Side-chain swaps in a minibinder against an anti-sigma factor antagonist

A lone arginine stood at the edge of the site, on a helix beside a patch of leucines, valines and an isoleucine, with aspartates and serines around the rim. The target was an anti-sigma factor antagonist from Streptosporangiaceae, possibly one domain of it, and the binder was an 84-residue miniprotein. Every structure and every change in binding described here was predicted, and none was measured.

Target sequence: MPSLQVLTDRHDPYVVITVLGDVDATTIGVLQEQVEIAQRISSHLLFDLAGMTFMDSAGIRVLLDAYHHARANQGTVAVCSPRPSPRKVMELVGLTGYIPVHASLTEALTS

Starting binder: QGDYDAKLTDFTDDTAKLTVTDENGNVYTADITYDEKTQILTANVTDANGNKRTLKLKVEPDEDYDTRMLIALSLLPVIKEMLQ

Co-folded model of the target and the binder:
Amino acid sequence: MPSLQVLTDRHDPYVVITVLGDVDATTIGVLQEQVEIAQRISSHLLFDLAGMTFMDSAGIRVLLDAYHHARANQGTVAVCSPRPSPRKVMELVGLTGYIPVHASLTEALTS
Amino acid sequence: QGDYDAKLTDFTDDTAKLTVTDENGNVYTADITYDEKTQILTANVTDANGNKRTLKLKVEPDEDYDTRMLIALSLLPVIKEMLQ
């Protein structure tokens, strides 16, 4: 089985990007490809991280680049359901000051 | 890679303080200095028993990261080392 699966789904006005597995330098290409697809569909991206088991600086880079891209295109980026360790990484690096973090997908979609 | 809590505080342009608490409640601190000319980040670590050590790593600047984010991302391997 691949170490990372990334799925996209439309929930207008958002595209939800579901991440399953580990995000690191060896898997980042899979995530980046799906982000680029999502960006062609909507300027409003929502990353569902409930299934993401690990994230390093490669993942942080992709999220930050997605944030800057969305801002340049009058859109938004948000995240939902990060597990405790990825959440702590995001908080430590200050990404949570740029990107809203929701407790669940339902909360993010109804906010 | 056990659970931990980590905070960076007391930021200046090139310094910060790292506080890490492991899952057992042990507290580690580090005084962080980054020298842009040498591109060396220095972490002066005090472990939960008061033992001190110095960790150094080379950190290349990145135009997409501000100084705080650059320091914080570079400290992920330092935190791993502190928790061993």

At the start, the binder's helix laid Met69, Ala72, Leu73 and Leu76 across the target's hydrophobic patch, and its first strand put Ala6 and Leu8 against target Leu92. A binder loop brought Asp62, Asp64 and Tyr65 to the arginine, Arg61. Each mutant was compared with the parent, meaning the best design up to that point.

The first mutant combined Y4L and A72L and ranked worse than the parent. The backbone of binder Tyr4 had hydrogen-bonded to target Lys88, while Ala72 in the helix had rested on target Leu92 and Val93. The mutant could not be placed on the target with confidence. Leucine may have been too bulky for the alanine's space, but the effects of the swaps could not be separated.

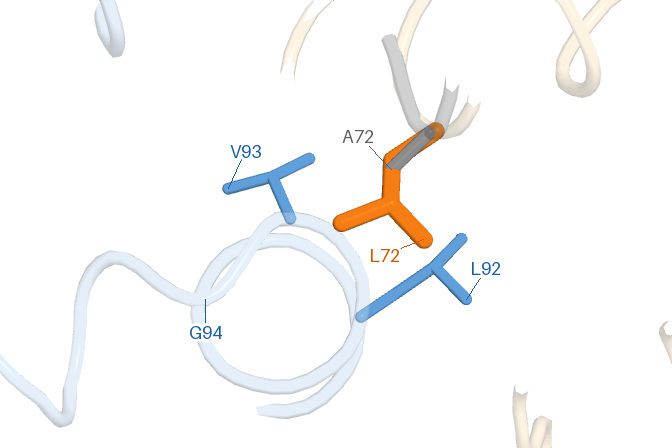
A72L near target Leu92, Val93 and Gly94, with the old side chain in gray, the new one in orange and target residues in blue. Only one of the repeated predictions is pictured each time, with dashes for its possible hydrogen bonds; some don't hold up in repeat predictions, and the text doesn't count them.

L73I gave a poorer predicted binder. Leu73, in the binder's helix, had lain against target Ser57, Ile60 and Val93. Isoleucine is just as hydrophobic but branches closer to the backbone, which may have fitted less well in this parent. No reliable pose emerged to check that idea.

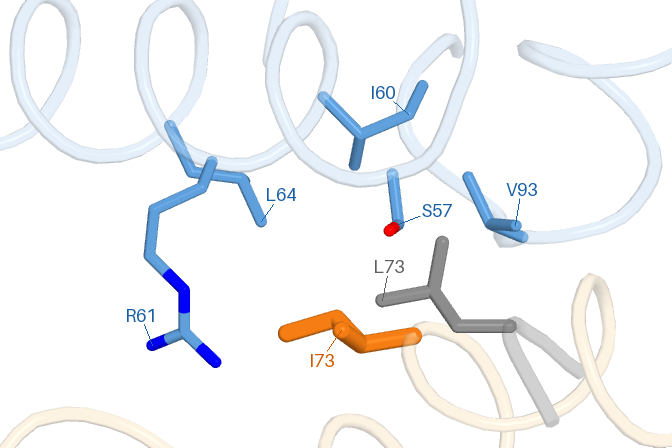
L73I among target Ser57, Ile60, Arg61, Leu64 and Val93.

With D64S, the ranking was essentially unchanged. Binder Asp64 had formed a salt bridge with target Arg61 while sitting close to the like charge of target Asp65. Serine gave up both and only grazed target His68, and binder Asp66 lost its hydrogen bond to target Tyr98. Attraction and repulsion may have roughly cancelled. The parent was kept.

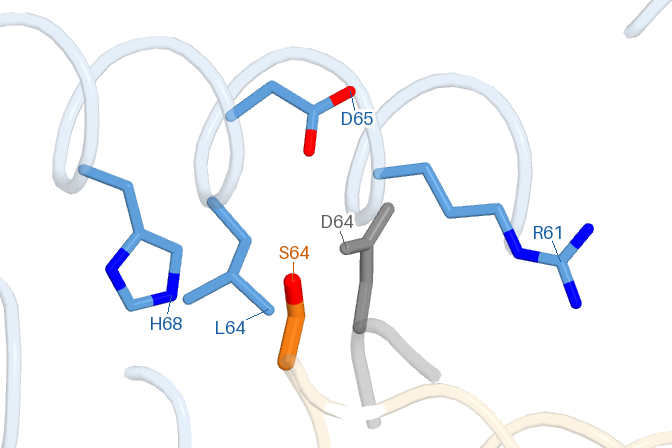
D64S beside target Arg61, Leu64, Asp65 and His68.

D3P ranked worse. Asp3, in the binder's N-terminal loop, had only brushed target Ser85, and the mutant's placement was uncertain. So faint a contact did not explain the result, though proline may have restricted the loop's backbone.

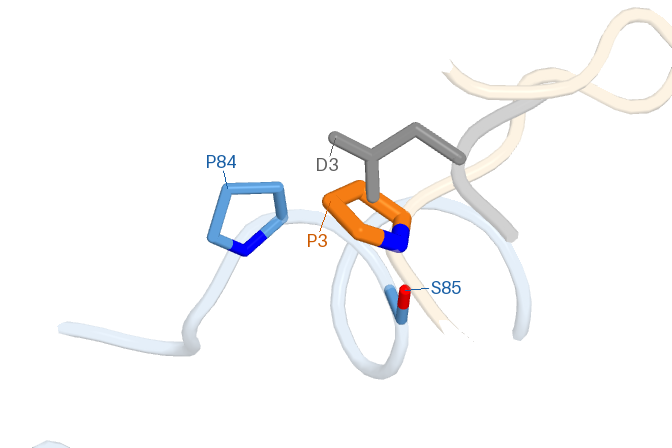
D3P next to target Pro84 and Ser85.

Pairing D62A with L76V produced a poorer predicted binder, with no dependable pose. Alanine removed the charge that binder Asp62 had paired with target Arg61, and valine shortened the helix side chain that had reached target Val89. Either loss could have mattered.

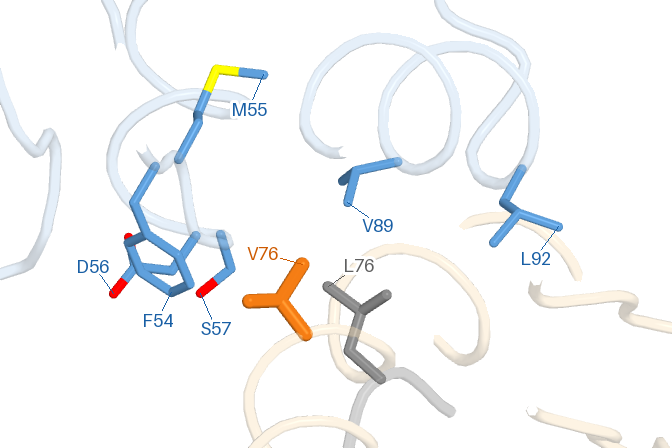
L76V near target Phe54, Ser57, Val89 and Leu92.

The mutant carrying L18K and D62T also ranked below the parent. Leu18, on the binder's second strand, had been in light contact with target Leu92, so lysine brought a charge toward a hydrophobic surface. Threonine at 62 could not replace the salt bridge to target Arg61. The pose was too uncertain to show whether either was responsible.

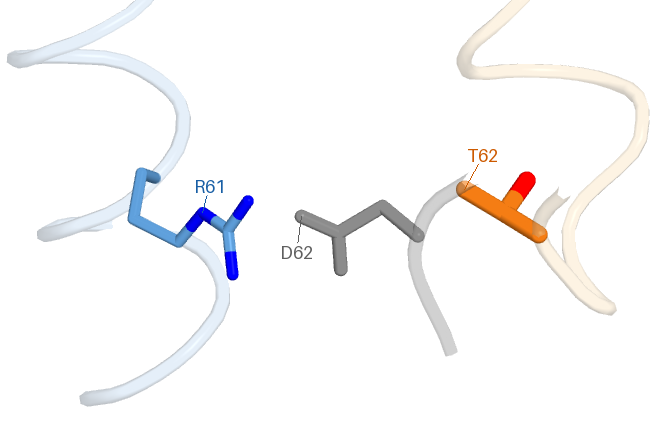
D62T beside target Arg61.

L8F with L76V was a poorer predicted binder. Binder Leu8 had leaned on target Leu92, and Leu76 on target Val89. One swap added a rigid ring and the other shortened a side chain, and the mutant found no convincing position. Valine at 76 had now appeared in two poorer mutants, though never alone.

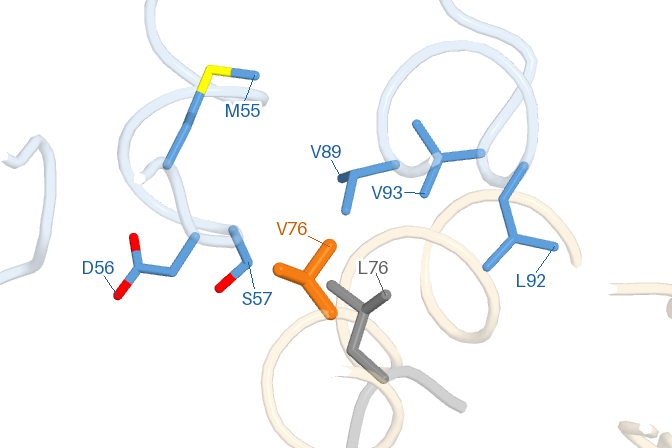
L76V among target Ser57, Val89, Leu92 and Val93.

P77D ranked better and became the parent. Pro77 in the binder's helix had made no lasting contact, and the aspartate just reached target Ser57. Neighbouring Leu76 gained packing against target Ser57 and Val93. Meanwhile binder Tyr4 lost its backbone bond to target Lys88, and binder Asp64 lost both its salt bridge and its like-charge contact. Proline cannot donate a backbone hydrogen bond, so removing it may have let the helix settle onto the patch.

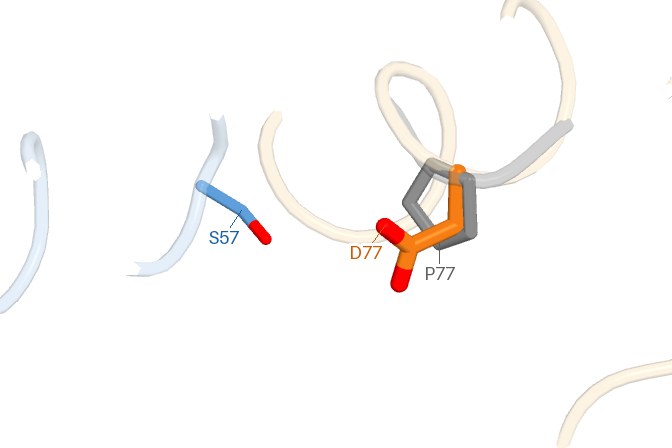
P77D next to target Ser57, with the old and new binders overlaid.

Y65H made a far poorer predicted binder. In the new parent, the loop residue Tyr65 had packed against target Leu64 and hydrogen-bonded to target Asp65. The histidine mutant had no trustworthy pose. Its smaller, more polar ring probably could not both cover the leucine and reach the aspartate.

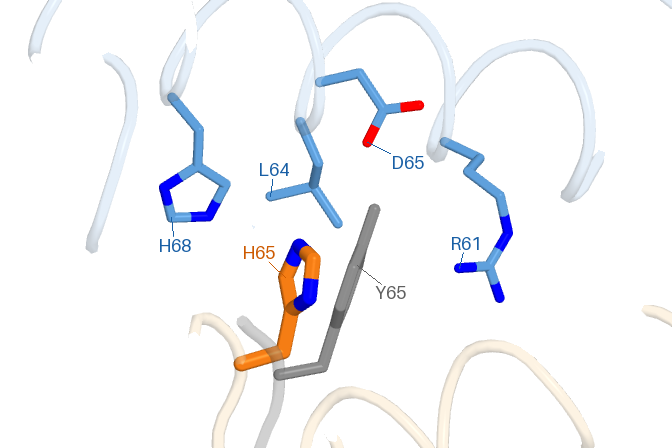
Y65H near target Arg61, Leu64, Asp65 and His68.

G2R ranked far better and was carried forward. Gly2, near the binder's N-terminus, had held no steady contact. Arginine formed a salt bridge with target Asp22, lay against target Phe54 and made a backbone hydrogen bond to target Ser85. A long side chain with a positive tip appeared well suited to a spot where an aromatic ring lay near an acid.

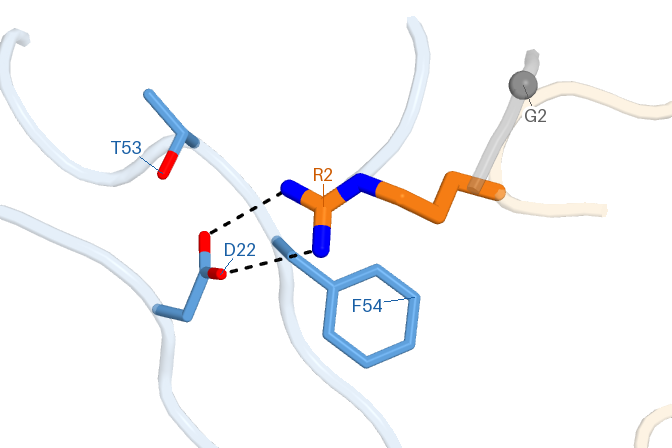
G2R with target Asp22, Thr53 and Phe54.

Together, D3S and L76I ranked far worse than this parent. Binder Ser3 grazed target Ser85 just as the aspartate had. Ile76 kept the leucine's contacts with target Ser57, Val89 and Val93 and added target Asp56. Elsewhere, binder Tyr4 gained packing and a backbone bond at Ser85, but binder Asp77 came close to the like charge of Asp56. Binder Ala6 left target Leu92, Met69 left target Leu64, and Asp64 lost a backbone bond to target His68. The binder seemed to have shifted unfavorably, through either swap or both.

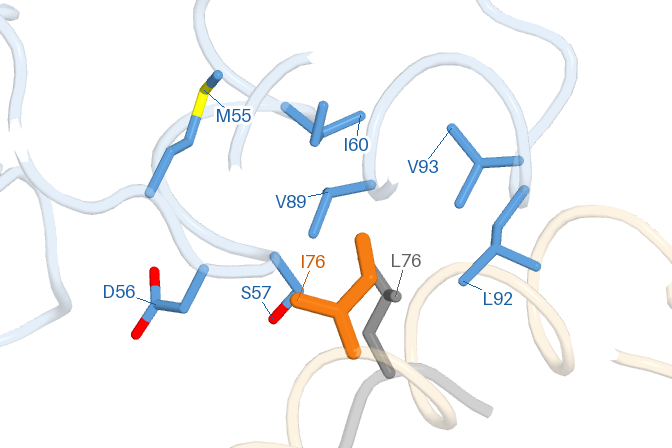
L76I among target Asp56, Ser57, Val89 and Val93.

A much poorer predicted binder came from Y65F and L76M. Binder Phe65 packed against target Leu64, Tyr67 and Tyr98, but without a hydroxyl it lost the bond to target Asp65. Met76 retained the leucine's partners and also met target Asp56. Binder Arg2 lost its backbone bond to target Ser85, and binder Asp64 traded its backbone bond to target His68 for another hydrogen bond to that residue. The extra packing did not make up for what was lost, although the missing hydroxyl was only one possible cause.

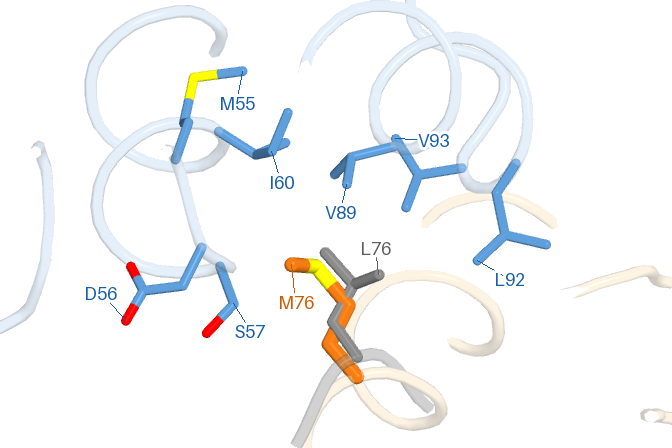
L76M among target Asp56, Ser57, Val89 and Val93.

N49D with L73I was a better predicted binder and took over as parent. Binder loop position 49 made no steady target contact before or after. Leu73 had by now been packing only on target Ile60, whereas Ile73 reached target Ser57, Ile60, Arg61 and Val93. The broader packing was a plausible reason, but L73I alone had ranked worse in the starting design. Its value may have depended on the intervening swaps or on N49D.

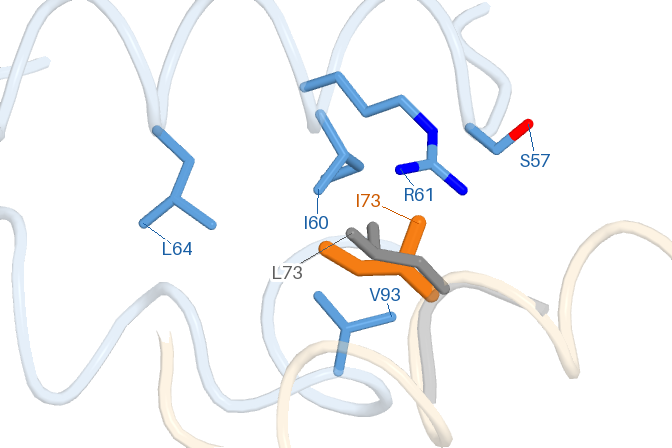
L73I among target Ser57, Ile60, Arg61, Leu64 and Val93.

The combination of R2G and Y65M ranked far worse. Glycine gave up binder Arg2's salt bridge to target Asp22, its packing on Phe54 and its hydrogen bond to the Thr53 backbone. Binder Met65 still touched target Leu64, but lacked the tyrosine's packing on His68 and its hydrogen bonds to Asp65. A salt bridge from binder Asp5 to target Lys88 also disappeared. The result agreed with the earlier single swaps at both positions.

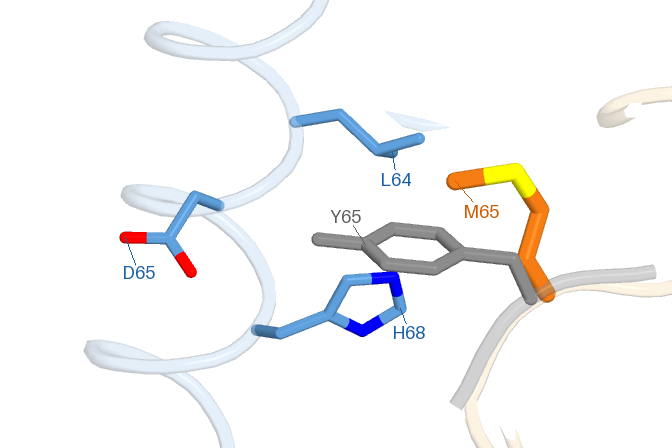
Y65M beside target Leu64, Asp65 and His68.

Y65S plus I73D was a far poorer predicted binder and could not be positioned reliably. Serine removed the binder ring that had covered target Leu64 and His68, and was probably too short to reach target Asp65. Aspartate at binder position 73 put a charge where isoleucine had met target Ile60 and Val93, which was likely costly even with Arg61 nearby. Neither effect was isolated.

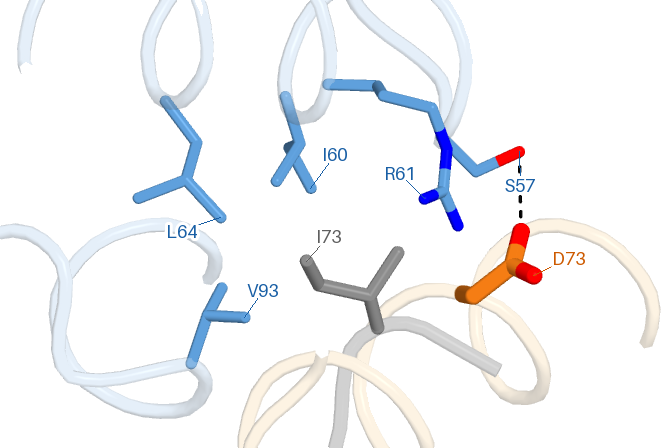
I73D among target Ser57, Ile60, Arg61, Leu64 and Val93.

The mutant with L8I and P61V ranked better and replaced the parent. Binder Ile8 packed against target Leu92 as the leucine had, and binder loop position 61 had no steady target contact in either form. The contacts did not explain the gain. Isoleucine's preference for strands, or a loop freed of proline, might have helped the binder's own fold.

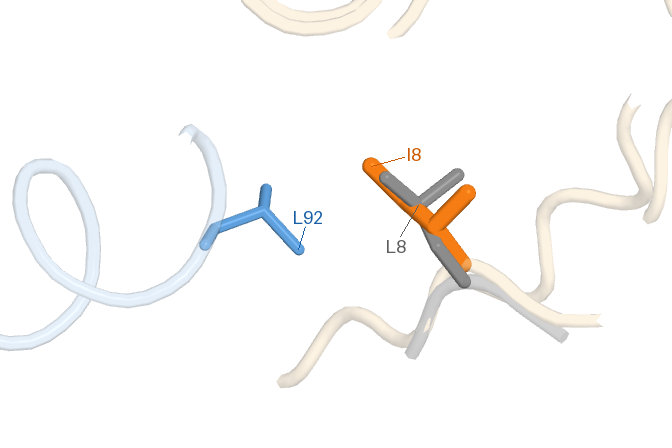
L8I against target Leu92.

D64L and D66P together left the ranking about where it was. In this binder loop, the aspartates had only skimmed target His68 and Tyr98, and Leu64 and Pro66 now packed against those rings, respectively. The closer contact brought no clear predicted benefit, so the parent stayed.

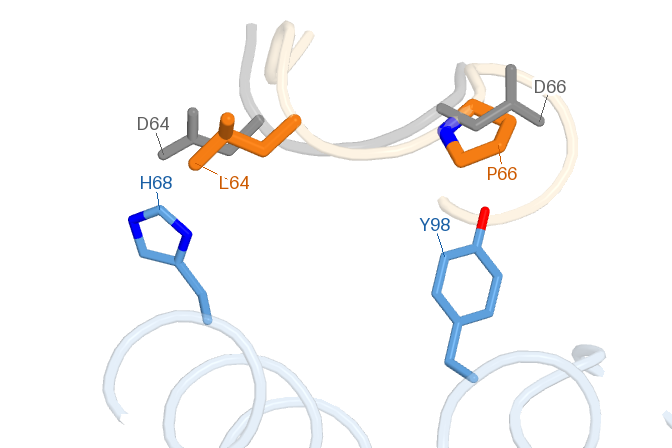
D64L and D66P beside target His68 and Tyr98.

N51E with D64L was neither a better nor a poorer predicted binder. Position 51, on the binder's fifth strand, had no steady target contact as either residue, and binder Leu64 again lay against target His68. That contact was perhaps too peripheral to matter, and the swaps were not kept.

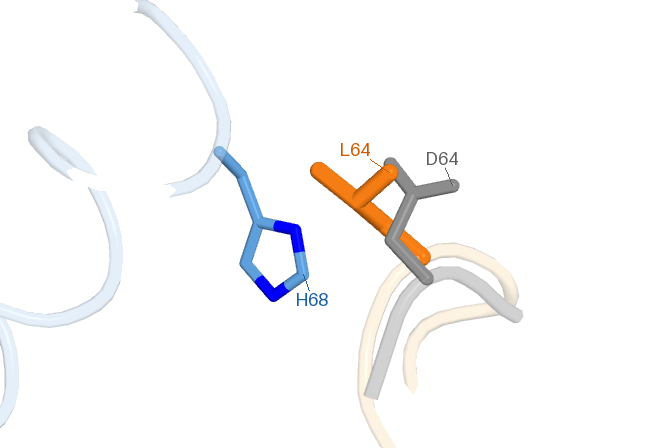
D64L against target His68.

D66P alone ranked about level with the parent. Binder Pro66 made only glancing contact with target Tyr98, like the aspartate before it. Binder Asp3 gained a hydrogen bond to target Ser85 and Tyr4 a backbone bond to target Lys88, without a clear effect. This swap was also left out.

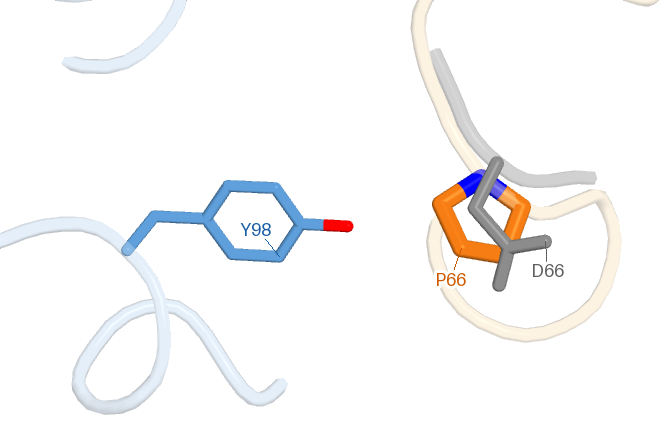
D66P next to target Tyr98.

The best design overall was therefore the one made with L8I and P61V, which also carried P77D, G2R, N49D and L73I. It ranked far better than the start, and its interface was predicted with confidence.

Final binder: QRDYDAKITDFTDDTAKLTVTDENGNVYTADITYDEKTQILTANVTDADGNKRTLKLKVEVDEDYDTRMLIAISLLDVIKEMLQ

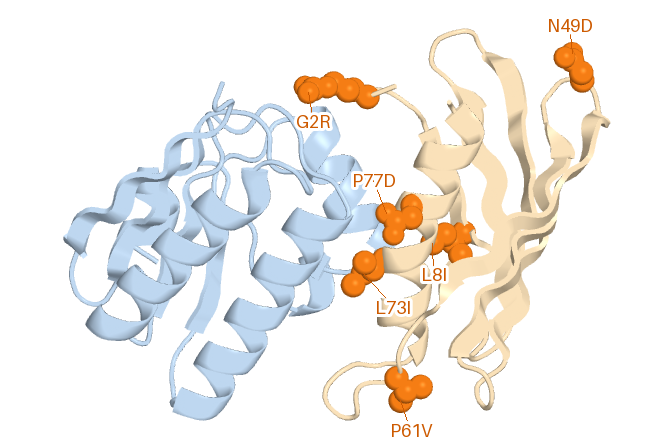
The whole final complex, with the target in pale blue, the binder in pale orange and the side chains that differ from the start as orange spheres.

Against this target, the predictions favored a hydrophobic core with well-matched polar groups at its edges. Binder Met69, Ala72, Ile73 and Leu76 covered the patch formed by target Ile60, Leu64, Val89, Val93, Leu95 and Tyr98, while binder Ala6 and Ile8 covered target Leu92. At the edges, the clearest preferences were arginine at binder position 2, for target Asp22 and Phe54, and tyrosine at 65, with its ring on target Leu64 and His68 and a hydrogen bond to Asp65. Aspartate was favored over proline at 77, where it finally hydrogen-bonded to target Ser57, and binder Asp5 paired with target Lys88.

The predictions argued against replacing binder Arg2 or Tyr65 and against proline at 3. They also discouraged changing Leu76, enlarging Ala72, or putting a ring at 8 or a charge at 73, although these were tested only alongside other swaps. Isoleucine versus leucine at 73 depended on context. Binder positions 64 and 66 tolerated the swaps tried, but extra packing there did not improve predicted binding.